Side-chain swaps in a minibinder against a DUF192 protein

The surface this binder covers on the DUF192 domain-containing protein of a Chloroflexota bacterium consists mostly of loops, with a short helix and part of a strand. It mixes aromatic and aliphatic side chains with charged ones.

Target sequence: MPGVSSGYPEPGAAPATEPTVVPDTEITATVEGHQLRLLVVATPEKRAQGLMFVQELPDDTGMLFVFPMDTPLSFWMRNTYIPLSVAFLDAEGRILNIEDMQPLDESLHSSVAPARYALEVNQGWFAARGIGPGAVVEFTLPPDLVVQ

Starting binder, a helical protein of 78 residues: ETAEERAERVFNLFVEDGKPPNLFSDLAQDVQFLEEDQLRRFLDRQARRVAGDPEKSRAFALMAEFATKVWRLRQAQQ

Folding the sequences together gives this model.
């Protein structure tokens, strides 16, 4: 193990590595016969972190943002390096609208109506499968998930 | 915890850490329940906290604009 400075986290070095979120849980979802592995974030701290600093999202993996009530949602791509699509979902899991978001773009992408969830996937995942507004993302949240 | 206390706690994630990008929705959900004077005072207070940092001030302006829009939509539904 090298004991020398530089290239390692603090003190005296400024490493390129930034923290990524630990999800609250992981679940499987299905939309129009296609499966996703979902990393679930359900607290303000974890939702705020989101996919920041993630450099690669595996195929058929997404992040599900879970909110405690229905309200208009807005997302941006600060500190987010990979191209994403976000689907905003109502309380029944129905896609309201899908927005494509470019890395590091700080413009806002908003739901067209009150939403309970947001689902981020690699950009183009929905379009490649012909999935659009009106489709239902089917999943079950663990009953002990704490949503704040 | 009151809606204002929760909104303050959520906003602290932005002010003190300086990094979390997806707080627009969380802030909006918390402040939509404030009375108009409470909302104005809350937003003025947060604006002052970030006034010395141009990038944080720009991000806050976007957050505040979105949160105010959500607040107005809720009032219209009352």
């Amino acid at each position: 193990m090298p004991g020398v400075s530089s290239g390692y986290p603090e003190p005296g070095a400024a490493p390129a590595t930034e923290p990524t979120v630990v999800p609250d849980t992981e679940i499987t979802a299905t939309v129009e016969g296609h499966q996703l592995r979902l990393l679930v974030v359900a607290t303000p701290e974890k939702r705020a972190q989101g996919l920041m600093f993630v450099q690669e999202l595996p195929d058929d993996t997404g992040m599900l943002f879970v909110f405690p009530m229905d309200t208009p949602l807005s997302f941006w791509m600060r500190n987010t390096y990979i191209p994403l699509s976000v689907a905003f979902l109502d309380a029944e899991g129905r896609i309201l609208n899908i927005e494509d978001m470019q890395p590091l773009d700080e413009s806002l992408h908003s739901s067209v109506a009150p939403a309970r969830y947001a689902l981020e996937v690699n950009q183009g995942w929905f379009a490649a499968r012909g999935i659009g507004p009106g489709a239902v993302v089917e999943f079950t949240l663990p009953p002990d998930l704490v949503v704040q | 915890e009151t809606a204002e206390e929760r909104a303050e706690r959520v906003f602290n994630l932005f002010v003190e850490d300086g990094k979390p990008p997806n707080l627009f929705s969380d802030l909006a959900q918390d402040v939509q329940f404030l009375e108009e004077d409470q909302l104005r005072r809350f937003l003025d207070r947060q604006a002052r906290r970030v006034a010395g940092d141009p990038e944080k001030s720009r991000a806050f302006a976007l957050m505040a604009e979105f949160a105010t829009k959500v607040w107005r939509l809720r009032q219209a539904q009352q």

All structures and changes in binding here come from computation, not measurement. Each variant is built on and compared with the working design, the best so far. Swapped residues belong to the binder, and the partners they contact belong to the target.

Problem. Loop residue Pro20 grazes the target's Ala48 and Met52, Pro21 rests on Ala48, and Leu62 in helix 4 skims Trp76, Glu106 and Leu108. What do p.Pro20Lys, p.Pro21Gly and p.Leu62Arg do together?

Solution. Predicted binding is stronger, and this becomes the working design. Lys20 lies against Ala48 and hydrogen-bonds to Gln49, while Gly21's backbone bonds to Trp76. Arg62 bonds to Glu106's backbone and meets Leu108, although binder Arg58 loses its salt bridge to Glu106. The new hydrogen bonds may explain the gain, but no swap can be credited alone.

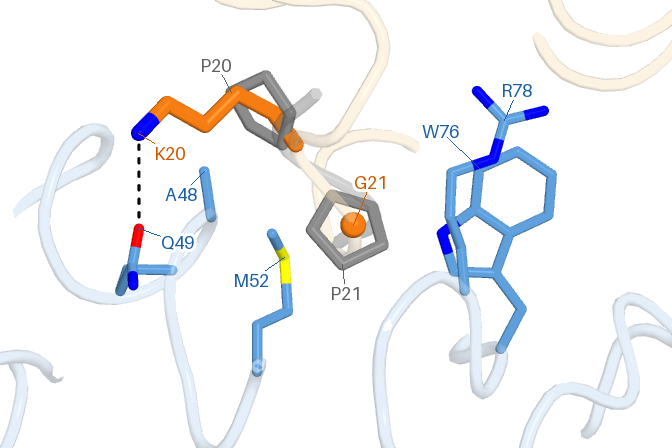
p.Pro20Lys and p.Pro21Gly, old side chains gray and new orange, with target residues including Ala48, Gln49 and Trp76 in blue. The close-ups each come from a single predicted structure, whose polar contacts are dashed; a bond that most other predictions lack is treated as absent in the text.

Problem. Arg9 forms a salt bridge with Glu45, Phe14 brushes Arg78, and Phe66 covers Pro72, Leu73 and Ser74. How do p.Arg9Lys, p.Phe14Leu and p.Phe66Asp fare?

Solution. The variant underperforms badly in silico and has no reliable modelled placement. Putting a carboxylate where a ring covers a largely nonpolar patch is a plausible cause.

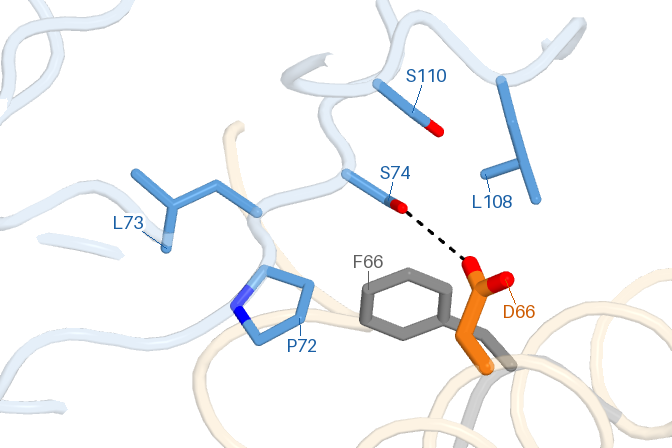
p.Phe66Asp beside target Pro72, Leu73 and Ser74.

Problem. In helix 2, Ser25 sits against Phe67 and Leu73 and hydrogen-bonds to Ser74's backbone, while Gln29 contacts Phe67, Met69 and Thr71. What follows from p.Ser25Asn and p.Gln29Glu?

Solution. Predicted binding is much weaker. Asn25 keeps serine's contacts, but Glu29 shifts to Pro68 and Met69, and binder Val70 leaves Pro72. Extra bulk at 25 or charge at 29 may disturb the fit.

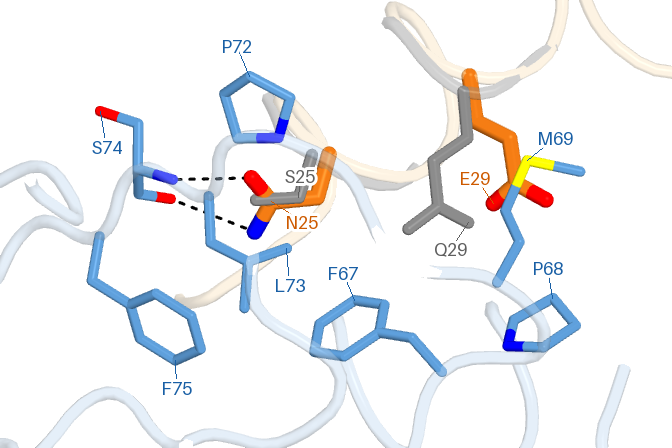
p.Ser25Asn and p.Gln29Glu with target Phe67, Met69 and Ser74.

Problem. Arg9 pairs with Glu45, and loop residue Asn22 touches Phe75 and shares a backbone hydrogen bond with Ala48. What is the effect of p.Arg9Tyr and p.Asn22Phe?

Solution. The pair is computed to be unfavorable. Tyr9 hydrogen-bonds to Glu45 but cannot complement its charge, and Phe22 only grazes Trp76. Binder Leu13 also slips off Pro44 and binder Arg62 off Leu108, suggesting a wider loosening.

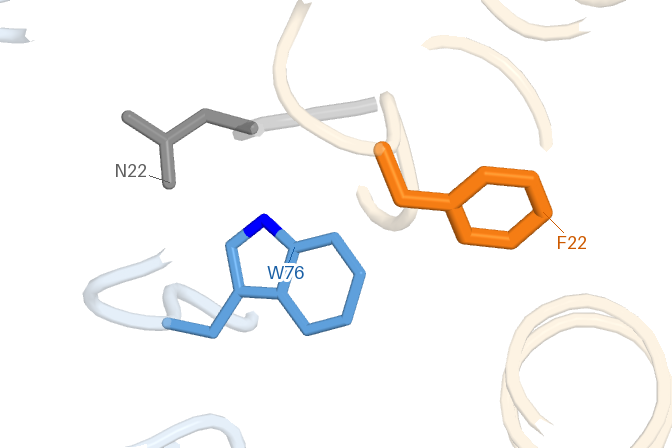
p.Asn22Phe near target Trp76, with the old binder overlaid on the new pose.

Problem. Loop residue Lys19 makes a salt bridge to Glu18 and a backbone hydrogen bond to Asn79, and Phe66 spans Pro72 to Ser74. How do p.Lys19Leu and p.Phe66Leu compare?

Solution. They weaken predicted binding sharply. Leu19 rests on Arg78 and bonds to it through the backbone, while Leu66 hardly reaches Ser74. The lost salt bridge may matter, and leucine seems too small to replace the ring.

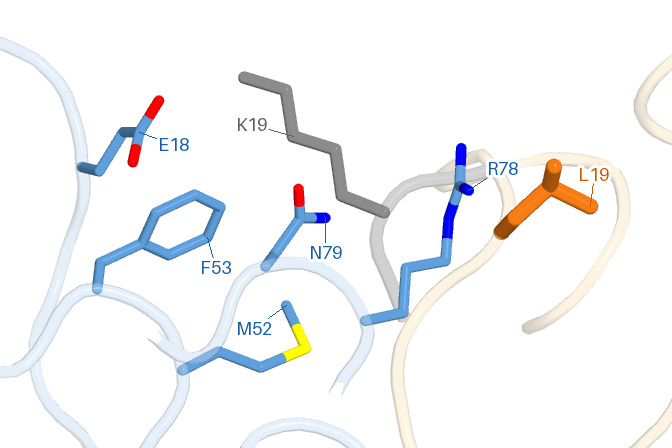
p.Lys19Leu with target Glu18, Arg78 and Asn79.

Problem. Lys20 contacts Ala48 and Gln49, Asn22 contacts Ala48 and Phe75, and Asp26 lies on Pro44 while pairing with Arg47. What happens with p.Lys20Tyr, p.Asn22Tyr and p.Asp26Tyr?

Solution. The set is computed to be highly unfavorable, and its docking is uncertain. Tyrosine cannot replace aspartate's salt bridge, and three large rings may crowd the target's helix.

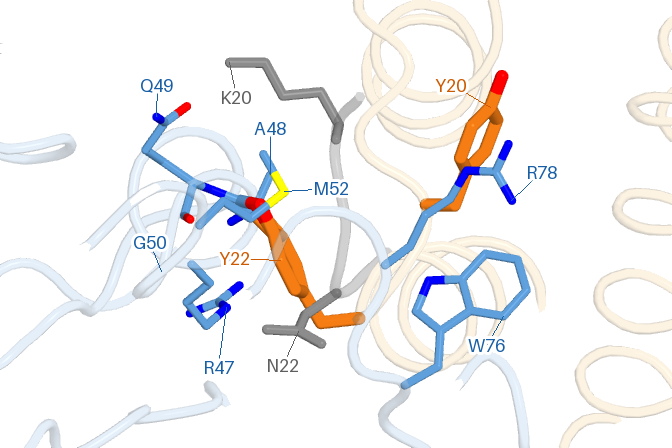
p.Asn22Tyr and p.Lys20Tyr near target Arg47, Ala48 and Gln49.

Problem. Leu13 in helix 1 leans on Pro44 and Glu45, while Gln32 skims Met69 and Thr71. What comes of p.Leu13Ala and p.Gln32Glu?

Solution. Predicted binding is far weaker, with no dependable model of the complex. Alanine probably gives up useful nonpolar contact, though the added charge could also contribute.

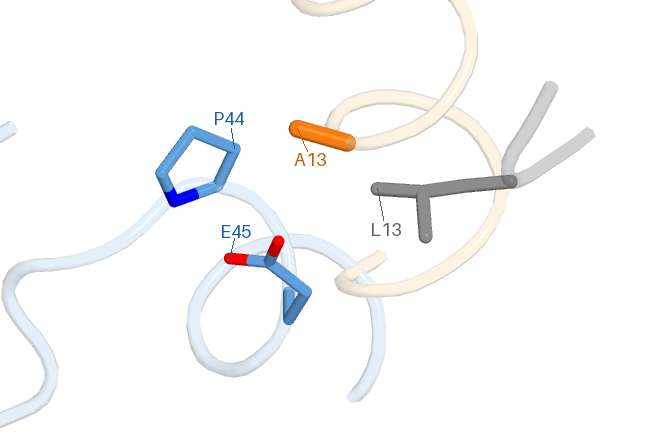
p.Leu13Ala by target Pro44 and Glu45, with the variant overlaid on the earlier pose.

Problem. Gln29 meets Phe67, Met69 and Thr71, and Phe66 lies across Pro72 to Ser74. Do p.Gln29Glu and p.Phe66Tyr help or hurt?

Solution. They underperform severely in silico, leaving no trustworthy arrangement to inspect. The new carboxylate or hydroxyl may be costly to remove from water.

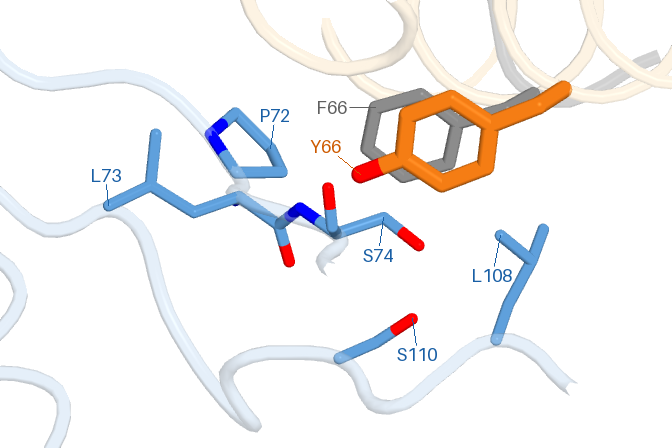
p.Phe66Tyr beside target Pro72, Leu73 and Ser74.

Problem. Val10 touches Pro44, Leu13 touches Pro44 and Glu45, and Phe24 sits on Ser74, Trp76 and Leu108. How do p.Val10Leu, p.Leu13Met and p.Phe24Tyr perform?

Solution. Predicted binding is weaker. Leu10 keeps Pro44, but Met13 loses it and Tyr24 loses Ser74. Binder Arg62 gives up Leu108 and its bond to Glu106, perhaps displaced by the added hydroxyl.

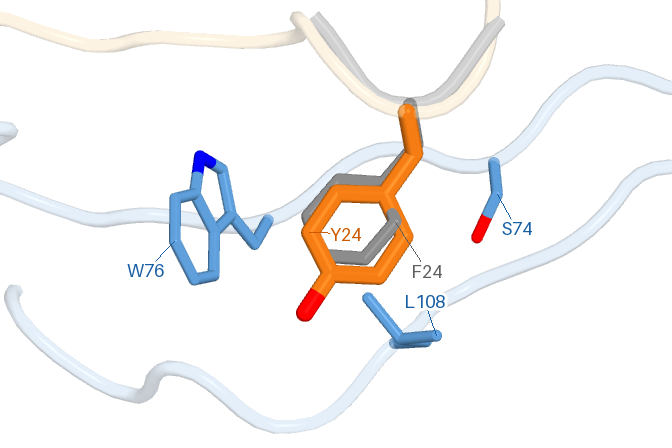
p.Phe24Tyr with target Ser74, Trp76 and Leu108.

Problem. Leu23 rests on Ala48, next to Phe24 on Ser74, Trp76 and Leu108. What if p.Phe24Tyr comes with p.Leu23Ala?

Solution. This underperforms in silico. Ala23 scarcely reaches Ala48, Tyr24 loses Ser74, and binder Arg62 again loses its bond to Glu106. The repetition points toward tyrosine without isolating it.

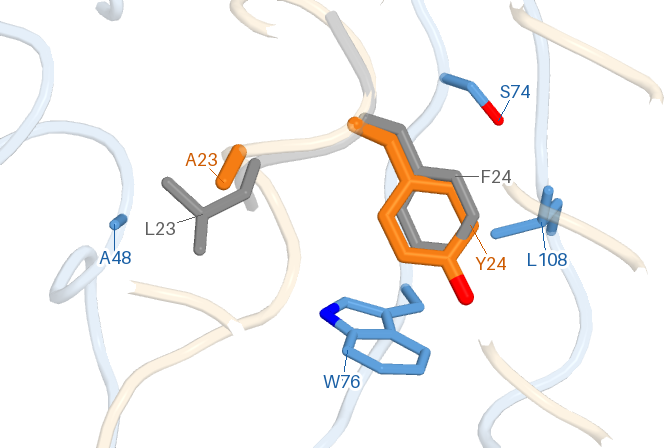
p.Phe24Tyr and p.Leu23Ala with target Ala48, Ser74 and Trp76.

Problem. Lys19 engages Glu18 and Asn79, and Gly21's backbone bonds to Trp76. What results from p.Lys19Leu and p.Gly21Pro?

Solution. The change is computed to be unfavorable. Leu19 settles on Arg78, and Pro21 on Met52 and Trp76. These contacts apparently fail to repay the lost polar bonds, and proline has no backbone NH to donate.

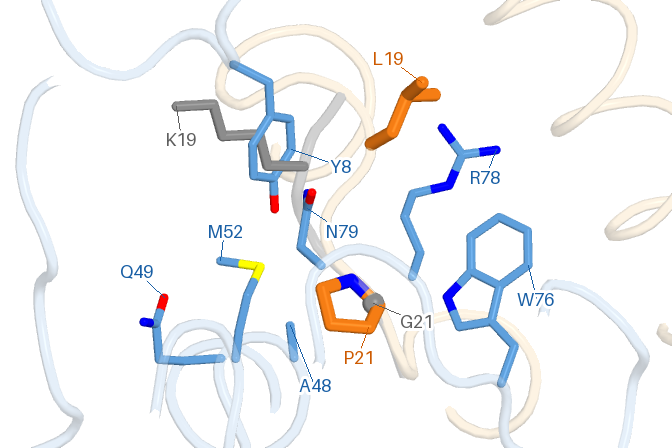
p.Gly21Pro and p.Lys19Leu among target Met52, Trp76 and Arg78.

Problem. Gln29 adjoins Phe67, Met69 and Thr71, while Met63 in helix 4 brushes Trp76. What do p.Gln29Leu and p.Met63Val change?

Solution. Predicted binding is about the same, so neither is kept. Leu29 lies on Pro68 and Met69, and Val63 makes no lasting contact. Leucine seems an acceptable match for this nonpolar patch.

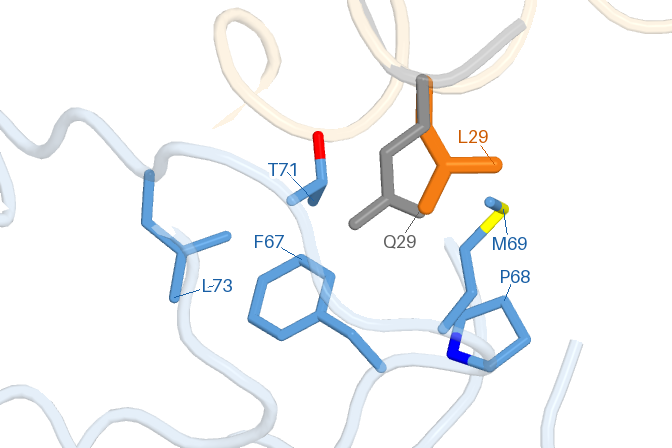
p.Gln29Leu beside target Phe67, Pro68 and Met69.

Problem. Val10 contacts Pro44, and Phe24, at the start of helix 2, contacts Ser74, Trp76 and Leu108. How do p.Val10Ile and p.Phe24Pro fare?

Solution. The variant outperforms in silico and becomes the working design. Both residues keep their partners. Binder Ser25 gains a backbone-to-backbone hydrogen bond with Ser74 and binder Arg62 settles against Glu106, though binder Leu13 leaves Pro44. Proline suits a helix's first turn and may let the backbone approach more closely, but Ile10 could share the credit.

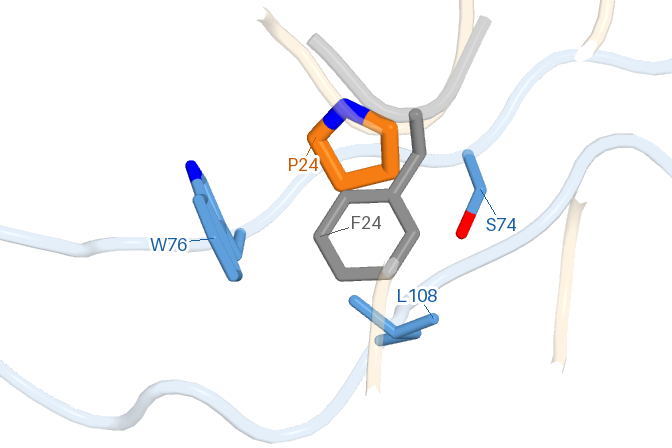
p.Phe24Pro with target Ser74, Trp76 and Leu108.

Problem. Phe14 grazes Arg78, Lys20 now only skims Ala48 and Gln49, and Gly21 brushes Ala48. What follows from p.Phe14Glu, p.Lys20Ile and p.Gly21Leu?

Solution. Predicted binding is much weaker. Ile20 reaches Trp76 and Arg78, Leu21 reaches Met52, Glu14 has no stable partner, and binder Arg62 loses Leu108. These contacts hardly explain the drop; the loop may need glycine's flexibility.

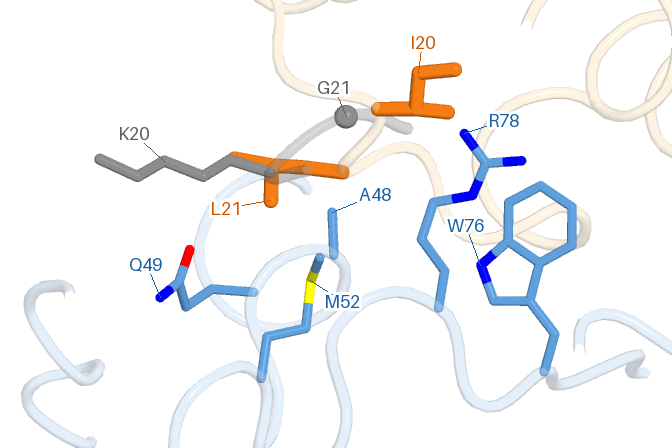
p.Lys20Ile and p.Gly21Leu near target Met52, Trp76 and Arg78, with the old binder overlaid on the new pose.

Problem. Lys19 now lightly touches Met52 and Asn79, and Gln46 in helix 3 has no regular partner. What do p.Lys19Gly and p.Gln46Leu do?

Solution. They are computed to be roughly neutral and are not kept. Gly19's backbone bonds to Asn79, possibly offsetting binder Ser25's lost backbone-to-backbone bond with Ser74. Leu46 stays off the interface.

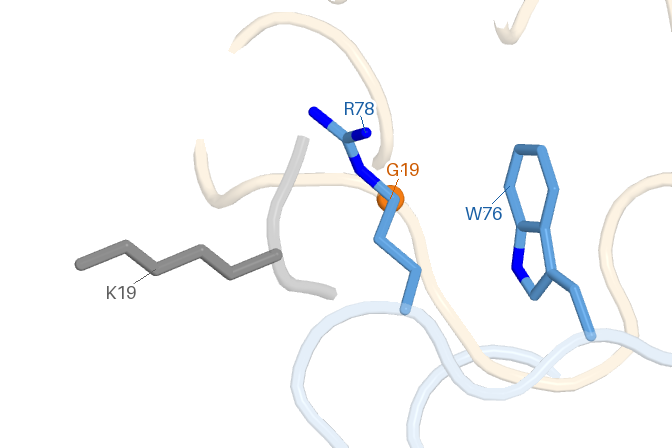
p.Lys19Gly near target Trp76 and Arg78, with the old binder overlaid on the new pose.

Problem. Lys19 skims Met52 and Asn79, Pro24 sits on Ser74, Trp76 and Leu108, and Gln38 makes no consistent contact. How do p.Lys19Leu, p.Pro24Phe and p.Gln38Glu compare?

Solution. They underperform in silico. Leu19 meets Trp76, Glu38 stays unengaged, and Phe24 loses Ser74. Binder Gly21 gains a backbone bond to Ala48, but binder Ser25's backbone loses its bond to Ser74, consistent with proline aiding that approach.

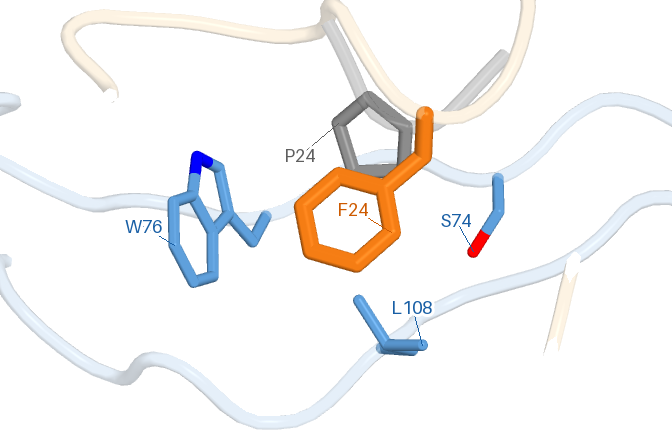
p.Pro24Phe with target Ser74, Trp76 and Leu108.

Problem. Arg6 lies near the like-charged Arg47, Leu13 rests on Glu45, and Met63 on Trp76. What comes of p.Arg6Leu, p.Leu13Met and p.Met63Ile?

Solution. The set is computed to be strongly unfavorable. Leu6 has no lasting contact, and Met13 and Ile63 keep their partners. Binder Ser25's backbone loses Ser74 and binder Asp26 leaves Pro44, so a shift of helix 2 may outweigh any relief of repulsion.

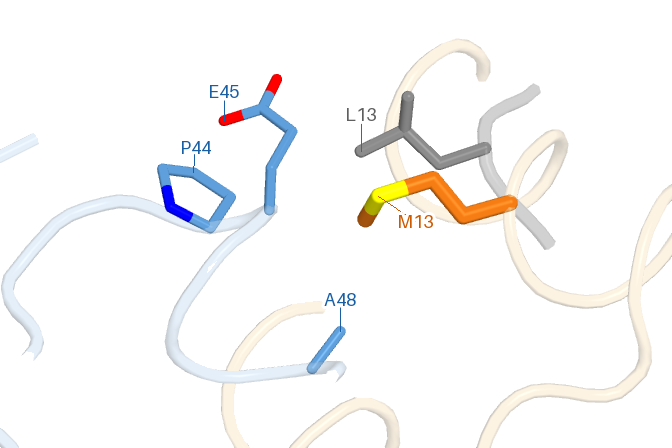
p.Leu13Met beside target Pro44, Glu45 and Ala48.

Problem. Gly18 grazes Asn79, and Gln32 skims Met69 and Thr71. Arg62 touches Leu108 and holds Glu106 by both charge and backbone. What is the effect of p.Gly18His, p.Gln32Glu and p.Arg62Lys?

Solution. Predicted binding is far weaker. His18 has no stable partner and Glu32 remains peripheral. Lys62 keeps Leu108 and the backbone bond but loses the salt bridge and packing with Glu106. Arginine's broad guanidinium may do several jobs that lysine cannot combine.

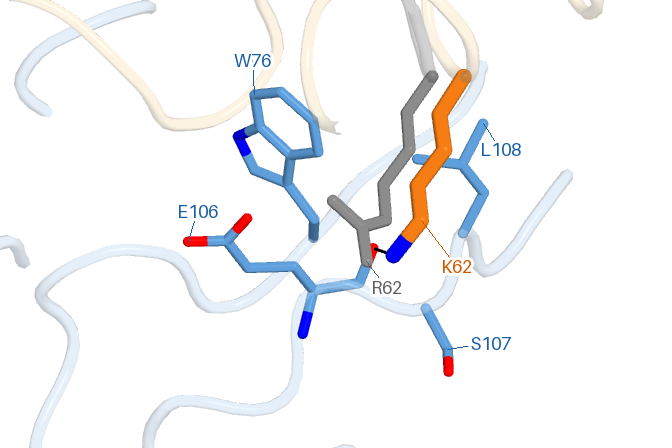
p.Arg62Lys with target Trp76, Glu106 and Leu108.

The best design overall carries p.Val10Ile, p.Pro20Lys, p.Pro21Gly, p.Phe24Pro and p.Leu62Arg. Its predicted binding is stronger than the starting binder's, and its interface is modelled with confidence.

Final sequence: ETAEERAERIFNLFVEDGKKGNLPSDLAQDVQFLEEDQLRRFLDRQARRVAGDPEKSRAFARMAEFATKVWRLRQAQQ

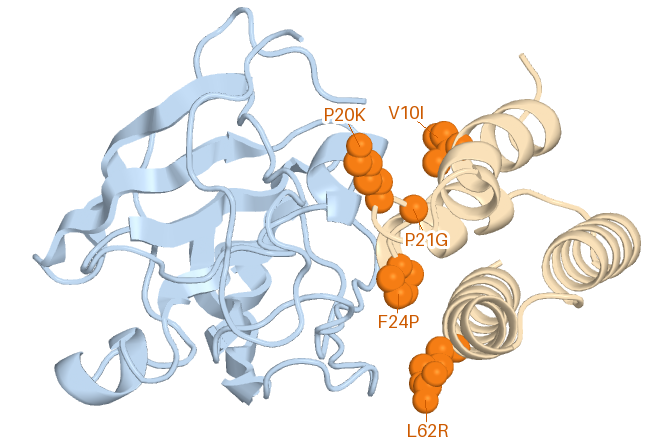
The final complex, target pale blue and binder pale orange, with side chains that differ from the start as orange spheres.

The predictions favor a binder whose helix 2 begins close to the target: proline at 24 against Trp76 and Leu108, a small serine at 25 bonding to Ser74's backbone, and aspartate at 26 pairing with Arg47. Around this they favor arginine at 62 for Glu106, phenylalanine at 66 over Pro72 to Ser74, aliphatic side chains at 10, 13 and 23 along the target's helix, and glycine at 21.

Because the swaps come in groups, what to avoid is less certain. The predictions disfavor variants that replace binder Phe66, put tyrosine at 24, add glutamate at 29 or 32, place aromatic rings at 22, or put leucine at 19. Even conservative choices, such as methionine at 13 or lysine at 62, appear only in variants with weaker predicted binding.